# Mutating a minibinder against flagellar protein FliT

The target is FliT, a flagellar protein from Gammaproteobacteria. Its binding site is a largely helical surface that mixes hydrophobic, polar and charged side chains. A 78-residue minibinder meets it mainly through the binder's second helix.

Target sequence: MTRLEQDLSTEQSTGQCRRLADVLSVTRTMLEHANAGNWDDVAELERARRDDLERCFSEAVDPRHSELVSEALAVMLHLNDELMGVLASARDAVLEQGINQARTRSAVGSYQDIQHSPG

Starting binder: MKKIFKELEKLIEGGSDKELKYVKLAIKFLLIMIKIRMEFSGDPEETKQLKEEYKFLEKLLKRARRRMRRRRRRRRRR

Computed backbone of the complex, before any changes:
């Protein structure tokens, strides 16, 4: 847990701030999984954070915490942008693999289908 | 998302400088979030809806940026 997440999660924190801390933590975990190639985990966490994000954006910003909320959003934006970069690179790598597999499949028939059926 | 879009529109039209900064950050975050969701979508109807939401948010971002520019011009005039 970073200092920002700690600041968002104090005893005096609003529900919005606590939800932002949770979303921030989930987003950091998503980036870790993306960097490790764990795309099913990324997809699951993306779904899991949707409810907290909708609650956060549907609430009025508490003026007492407006700078902290904006800081959290700026960090989340940066992490989200980095996550999209990792995802885009992985998509490009998969597309290139698909082109190579099509060439190989043409040469040896349905070799790829046999490889996808391990016991 | 419809509730979120209505709240963002209200803040663009009547929000303070702090609220406009928040709105810009929120829209930028949502634009990237929609792109991420499209990468994991297997449903063409969901992808179509996400593309429509993306276009709407881009228009809102332009409106928010225009609103902030008008406020800066008024302050400079004295």
């Amino acid at each position: 847990m970073t200092r920002l997440e700690q600041d968002l999660s104090t005893e005096q924190s609003t529900g919005q701030c606590r939800r932002l801390a949770d979303v921030l933590s989930v987003t950091r975990t998503m980036l870790e999984h993306a960097n490790a190639g764990n795309w099913d985990d990324v997809a699951e966490l993306e779904r899991a954070r949707r409810d907290d994000l909708e609650r956060c954006f549907s609430e009025a910003v508490d003026p007492r915490h407006s700078e902290l909320v904006s800081e959290a959003l700026a960090v989340m934006l940066h992490l989200n942008d980095e996550l999209m970069g990792v995802l885009a690179s992985a998509r490009d790598a998969v597309l290139e693999q698909g082109i190579n597999q099509a060439r190989t499949r043409s040469a040896v028939g349905s070799y790829q289908d046999i490889q996808h059926s391990p016991g | 998302m419809k509730k979120i879009f209505k709240e963002l529109e209200k803040l663009i039209e009547g929000g303070s400088d702090k609220e406009l900064k928040y709105v810009k950050l929120a829209i930028k975050f949502l634009l990237i979030m929609i792109k991420i969701r499209m990468e994991f979508s297997g449903d063409p109807e969901e992808t179509k809806q996400l593309k429509e939401e993306y276009k709407f948010l881009e228009k809102l971002l332009k409106r928010a940026r225009r609103r902030m520019r008008r406020r800066r011009r008024r302050r400079r005039r004295r």

All structures and binding effects described here are computed predictions, not experimental findings. Each mutant is made from the current lead, the best binder so far, and compared with it. Mutations always refer to the binder.

## Y22V/M33S/K35R

In binder helix 2, Y22 lies against target F57, V61, V69 and L73. Binder M33 only grazes target E46, R49, L53 and N80, and K35 grazes target M84. The three mutations make the design bind far better in the model, and it becomes the current lead.

V22 keeps target F57, V61 and V69 and trades L73 for S66. S33 hydrogen-bonds to target E46, and R35 rests on target M84. Smaller side chains at 22 and 33 may let the helix seat better, but no single mutation can be credited.

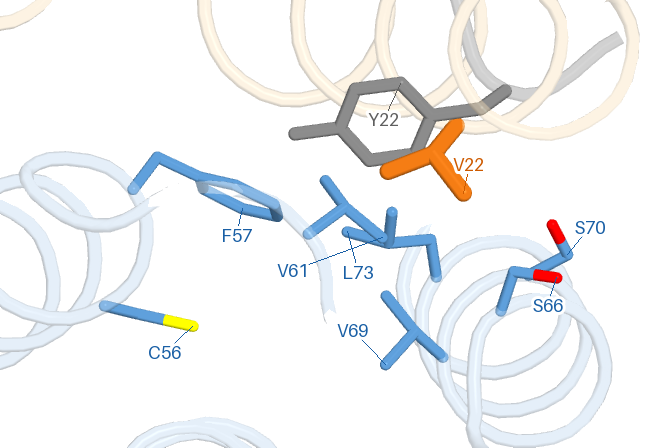
Y22V near target F57, V61, S66, V69 and L73, with the old side chain gray, the new one orange and target residues blue. Each close-up shows one of several predicted models, with close polar atoms joined by dashes; the discussion ignores those that don't recur across predictions.

## K3A

K3, in binder helix 1, makes only glancing contact with target S58. The predicted outcome of changing it to alanine is essentially no change, so the lead stands.

A3 has no steady partner, which suggests that the lysine contributes little.

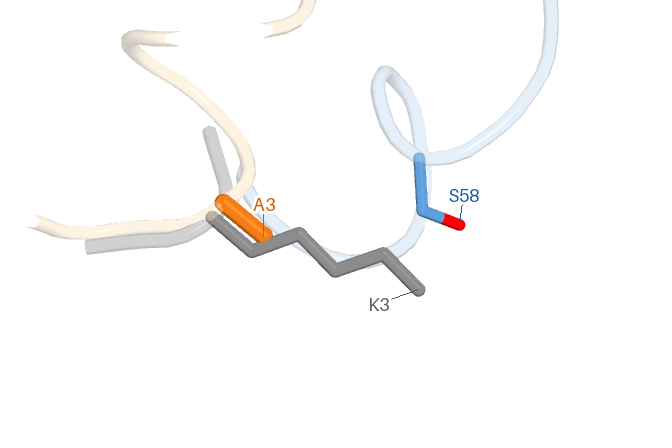
K3A beside target S58.

## K2M/F40W

K2, in the binder's opening loop, sits near the like charge of target R50, while F40 in helix 2 covers target W39, V42 and A43. With K2M/F40W, the binder is expected to bind less tightly, and the pair is dropped.

M2 makes no lasting contact, W40 loses target W39, and the hydrogen bond from S33 to target E46 disappears. Since removing a repulsion should help, the bulky tryptophan is the likelier cause, though it is not tested alone.

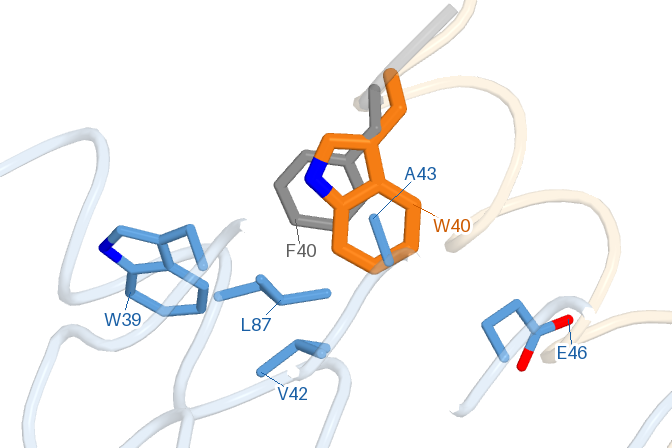
F40W among target W39, V42, A43, E46 and L87.

## A26I/F29Y/E39D

Along binder helix 2, A26 touches target F57, and F29 sits among target R49, L53, M76 and N80. E39 contacts target L87 and forms a salt bridge with target R91. The triple mutation greatly decreases predicted affinity and is not kept.

I26 adds target L73 and Y29 hydrogen-bonds to target R49, but V22 loses target F57. D39 retains the salt bridge without reaching target L87. A partly buried hydroxyl, a branched residue at 26 or the shorter acid could each outweigh the added contacts.

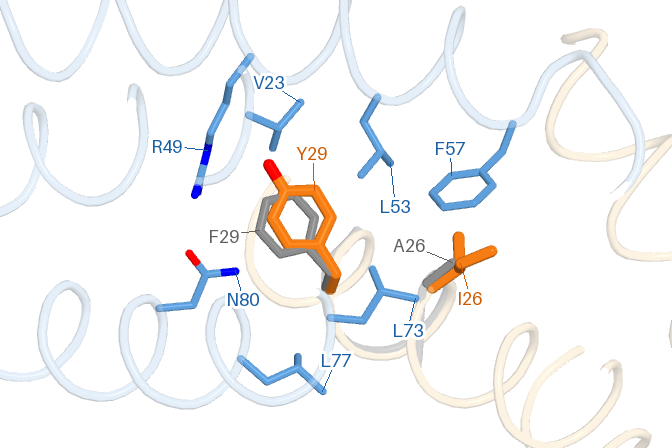
F29Y and A26I with target R49, L53, F57, L73 and N80.

## K18R/F29V

K18, early in binder helix 2, leans on target S66, and F29 contacts target R49, L53, M76 and N80. These mutations leave the design binding about as well in the model, and neither is carried forward.

R18 stays on target S66. V29 meets target L73, M76 and L77 and has a backbone hydrogen bond to target N80. An aromatic ring seems dispensable here when another nonpolar group finds neighboring hydrophobic surface.

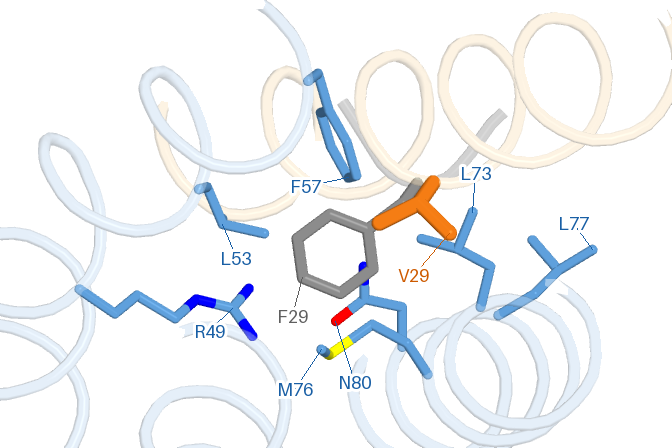
F29V amid target R49, L53, L73, M76, L77 and N80.

## E7K/L25F

E7 in binder helix 1 brushes target F57 and S58, and L25 in helix 2 rests on target S70, L73 and L77. The computed outcome for this mutant is a large decline, so the lead is unchanged.

K7 now contacts target S58, and F25 adds target A74 to the leucine's partners. These contacts do not explain the loss, although the rigid ring may fit poorly between the helices.

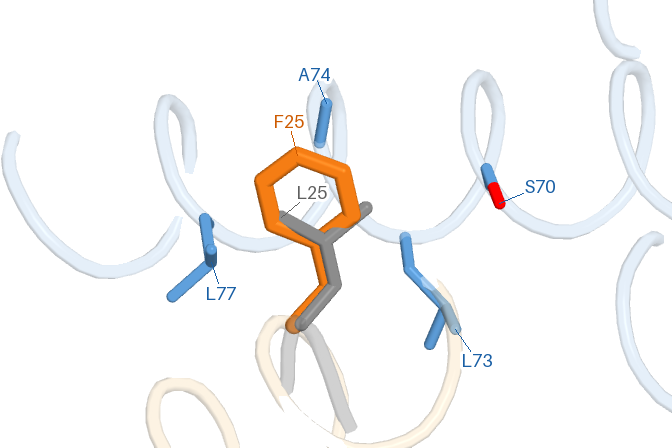
L25F against target S70, L73, A74 and L77.

## L25V/A26Q/K28Q

In the middle of binder helix 2, L25 meets target S70, L73 and L77, A26 meets target F57, and K28 meets target L77. With all three mutated, the binder is expected to hold less tightly, and the mutant is set aside.

It binds in a different pose, with V25 on target A43 and L87, Q26 hydrogen-bonded to target R91, and Q28 on target E46. Shortening the leucine while placing an amide against hydrophobic surface plausibly undermines the original arrangement.

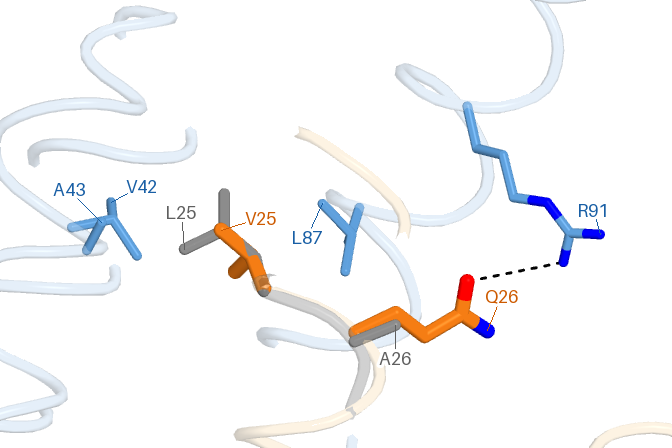
L25V and A26Q near target V42, A43, L87 and R91, with the old binder laid onto the new pose.

## K18G

Binder K18 lies against target S66. Replacing it with glycine does not appreciably alter predicted affinity, and the lead keeps its lysine.

G18 only skims target S66 and S70, so this peripheral contact appears to be worth little.

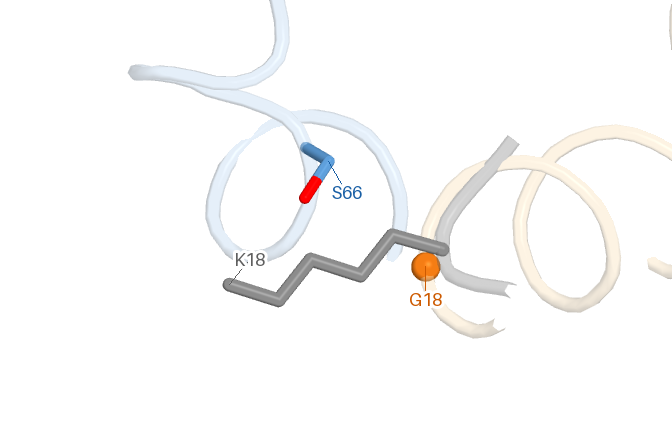
K18G beside target S66.

## E53V

E53, in binder helix 3, forms a salt bridge with target R50. Valine makes the design bind worse in the model and is not adopted.

V53 has no steady target contact, and the binder takes a different pose. The lost charge pair is one possible cause, but valine also favors helices less than glutamate does and may disturb the binder itself.

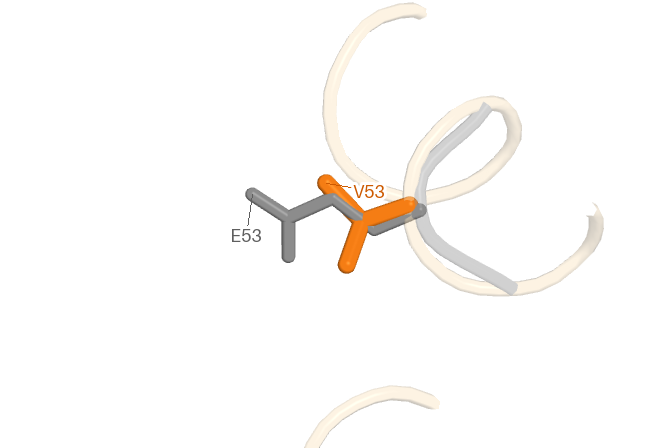
E53V with the old binder laid onto the new pose and no target residue close enough to draw.

## K2S

Binder K2 holds a positive charge close to target R50. When it becomes serine, the predicted outcome is an improvement, and this mutant becomes the current lead.

S2 hydrogen-bonds to target E54, and in helix 1, I4 gains target L53 and E7 gains target F57, though a few helix 2 contacts lapse. Relief of repulsion probably helps, perhaps aided by the new bond. K2M also removes the charge, but F40W may mask any benefit there.

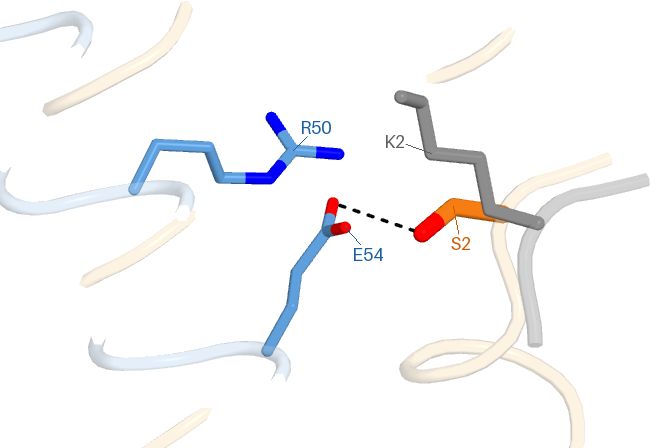
K2S with target R50 and E54.

## F5D/F29Q

F5 in binder helix 1 scarcely reaches target R50, whereas F29 nestles among target R49, L53, M76 and N80. With F5D/F29Q, the binder is expected to bind far less tightly, and the lead stands.

D5 has no steady partner. Q29 keeps target L53 and M76 and hydrogen-bonds to N80, but the contacts just gained by binder S2, I4 and E7 vanish. Glutamine may be too polar for its surroundings, and aspartate may unsettle helix 1.

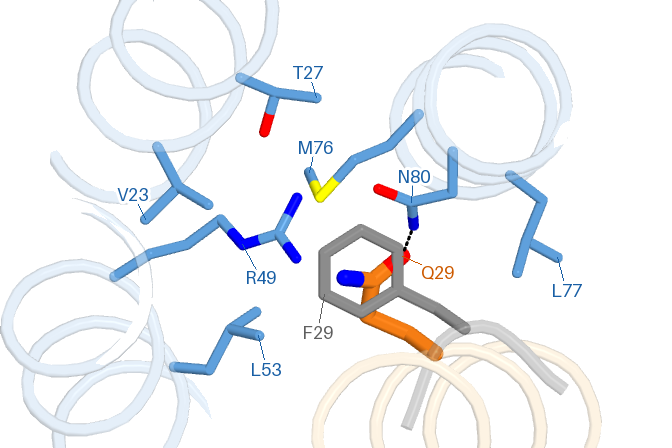
F29Q among target R49, L53, M76 and N80.

## E7H/E46K

Binder E7 rests on target F57, and binder E46, in helix 3, forms a salt bridge with target R47. The pair of mutations leaves predicted affinity about the same and is not kept.

H7 contacts target S58 and hydrogen-bonds to the backbone of target E59. K46 loses the bridge, while binder R37 gains one with target E46. Gains and losses around the rim may cancel.

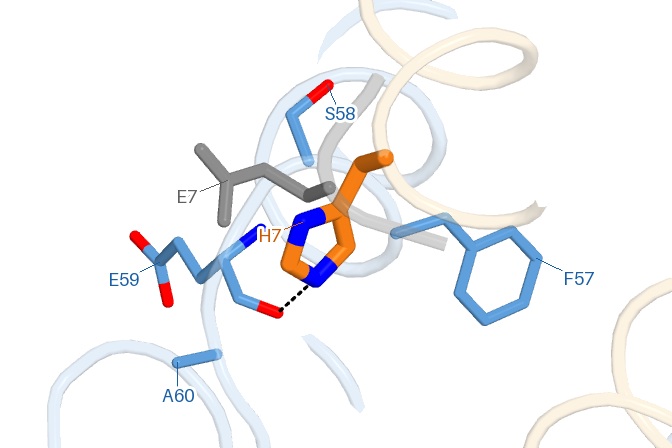
E7H beside target F57, S58, E59 and A60.

## E19K/L25R/E39R

In binder helix 2, E19 touches target V61, L25 covers target S70, L73 and A74, and E39 pairs with target R91. Making all three positive makes the design bind far worse in the model, so the mutant is discarded.

K19 nearly loses target V61. R25 hydrogen-bonds to target S70 but brings charge against target L73 and L77, and R39 faces the like charge of target R91. Both burying a charge and turning attraction into repulsion are likely costs.

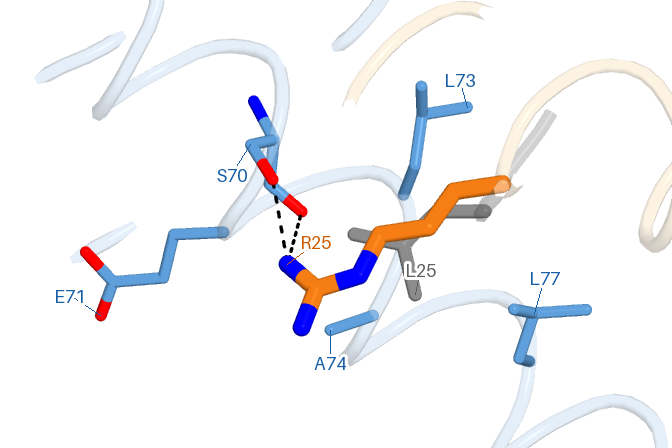
L25R against target S70, L73, A74 and L77.

## I34V/E53Y

I34 in binder helix 2 just reaches target R50, the salt-bridge partner of binder E53. The computed outcome of mutating both is no real change, and the lead remains.

Neither new residue keeps a steady target contact, while binder R37 gains a bridge to target E46. The bridge to target R50 thus looks dispensable in this setting, so its loss alone may not account for E53V.

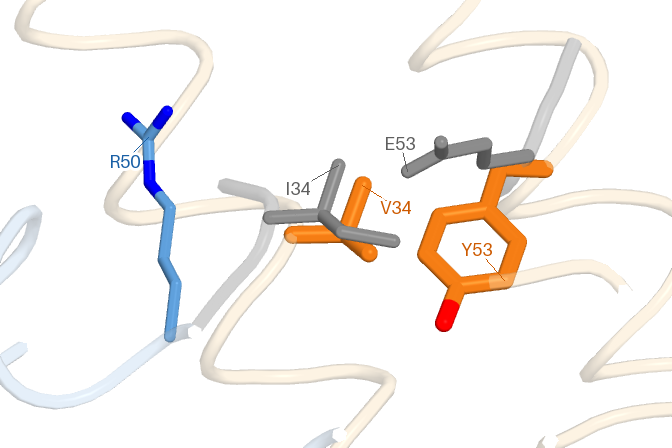
E53Y and I34V near target R50.

## E19S/L30G/I32A

Along binder helix 2, E19 contacts target V61, L30 contacts target L53, and I32 contacts target N80 and D81. With all three shortened, the binder is expected to bind much less tightly, and none is retained.

The pose changes: S19 has no steady partner, and G30 and A32 make only faint contacts. Lost hydrophobic surface and a flexible glycine in mid-helix probably both contribute.

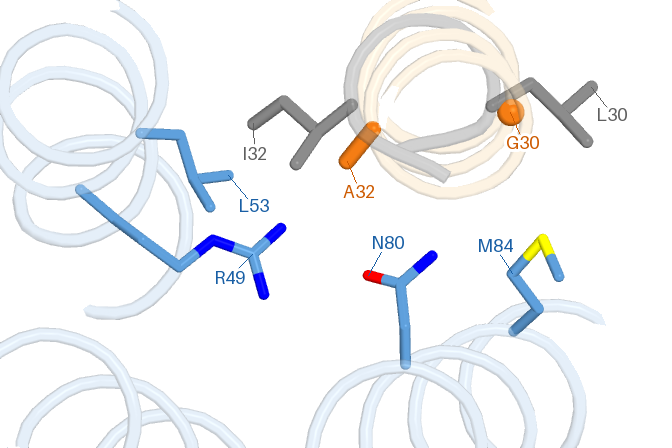
I32A and L30G near target R49, L53, N80 and M84, with the old binder laid onto the new pose.

## R35P

R35, in binder helix 2, lies across target M84. Proline here sharply decreases predicted affinity, so arginine stays.

P35 still touches target M84, but distant contacts go, including binder K21 with target S70 and V22 with target F57. Proline cannot donate a backbone hydrogen bond and probably distorts the main binding helix.

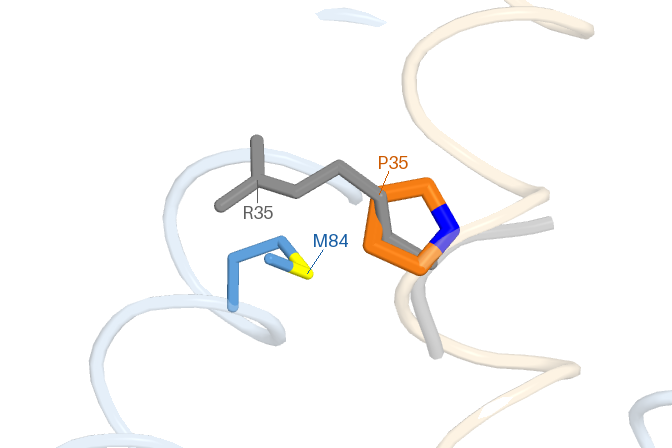
R35P beside target M84.

## S33N/F40W

Binder S33 hydrogen-bonds to target R49 and N80, and F40 sits against target W39, V42, A43 and L87. Enlarging both makes the design bind far worse in the model, and the lead is kept.

The pose shifts, leaving N33 only grazing target N80 and W40 without a steady contact. Crowding is a reasonable inference. Both mutants carrying F40W decline, although neither isolates it.

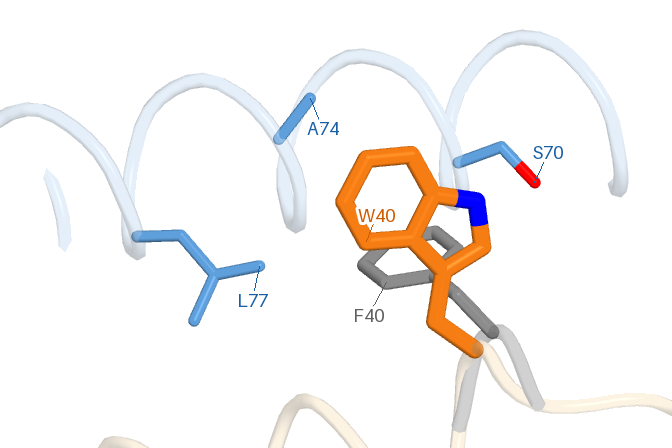
F40W with target S70, A74 and L77, the old binder laid onto the new pose.

## A26L/F40L

Binder A26 touches only target F57, while F40 meets target W39, V42, A43 and L87. When both become leucine, the predicted outcome is an improvement, and the mutant becomes the current lead.

L26 spans target L53, F57 and L73, and L40 keeps target W39, V42 and A43 while giving up L87. Leucine may fill spare room at 26 without isoleucine's branch next to the backbone or glutamine's polarity, and it seems large enough at 40. The two contributions cannot be separated.

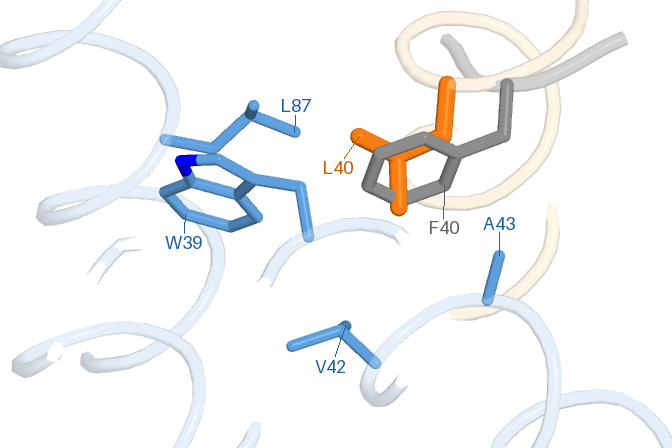
F40L among target W39, V42, A43 and L87.

## K3A/E7Y

In binder helix 1, K3 now has no steady partner and E7 touches target S58. With K3A/E7Y, the binder is expected to bind about as tightly, so the pair is not adopted.

A3 makes a backbone hydrogen bond to target E54, and Y7 lies on target F57. These added contacts at the edge apparently bring little net benefit.

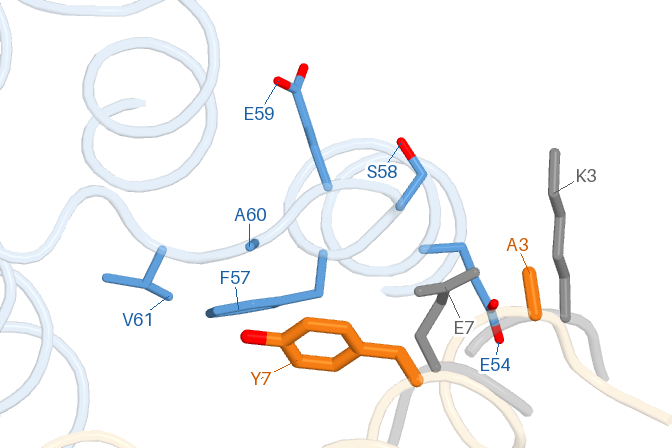
E7Y and K3A near target E54, F57, S58 and V61.

## The final design

The best design overall carries K2S/Y22V/A26L/M33S/K35R/F40L and is predicted to bind far better than the start, with an interface that is modelled confidently.

Final binder: MSKIFKELEKLIEGGSDKELKVVKLLIKFLLISIRIRMELSGDPEETKQLKEEYKFLEKLLKRARRRMRRRRRRRRRR

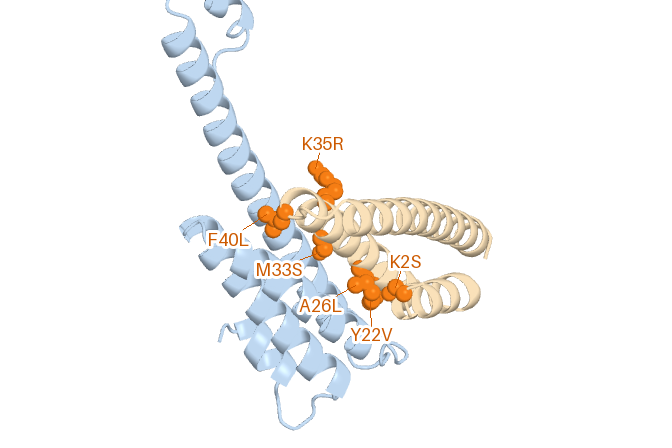
The whole final complex, with the target pale blue, the binder pale orange and side chains that differ from the start as orange spheres.

## What FliT wants from a binder

The predictions favor an unbroken helix presenting mostly medium-sized hydrophobic side chains. Binder V22, L25 and L26 cover the target patch around F57, V69 and L73. Position 29 suits a nonpolar residue near target M76, with phenylalanine retained and valine apparently tolerated. Binder L30, I32 and I36 continue the stripe, and L40 ends it at target W39, V42 and A43.

Favored polar groups complement their surroundings: serine at 33 bonds to target R49 and N80, glutamate at 39 pairs with target R91, and serine at 2 replaces a positive charge near target R50. Only K2S is shown to help on its own. Binder positions 3, 7 and 18 tolerate several substitutions, and each helix 3 salt bridge can be lost in some combination without a predicted cost.

The predictions argue against proline in helix 2 and valine at 53. Less certainly, because the mutations come in groups, they disfavor tryptophan at 40, phenylalanine or arginine at 25, polar groups at 26 and 29, a positive charge at 39, and stripping the side chains from 30 and 32.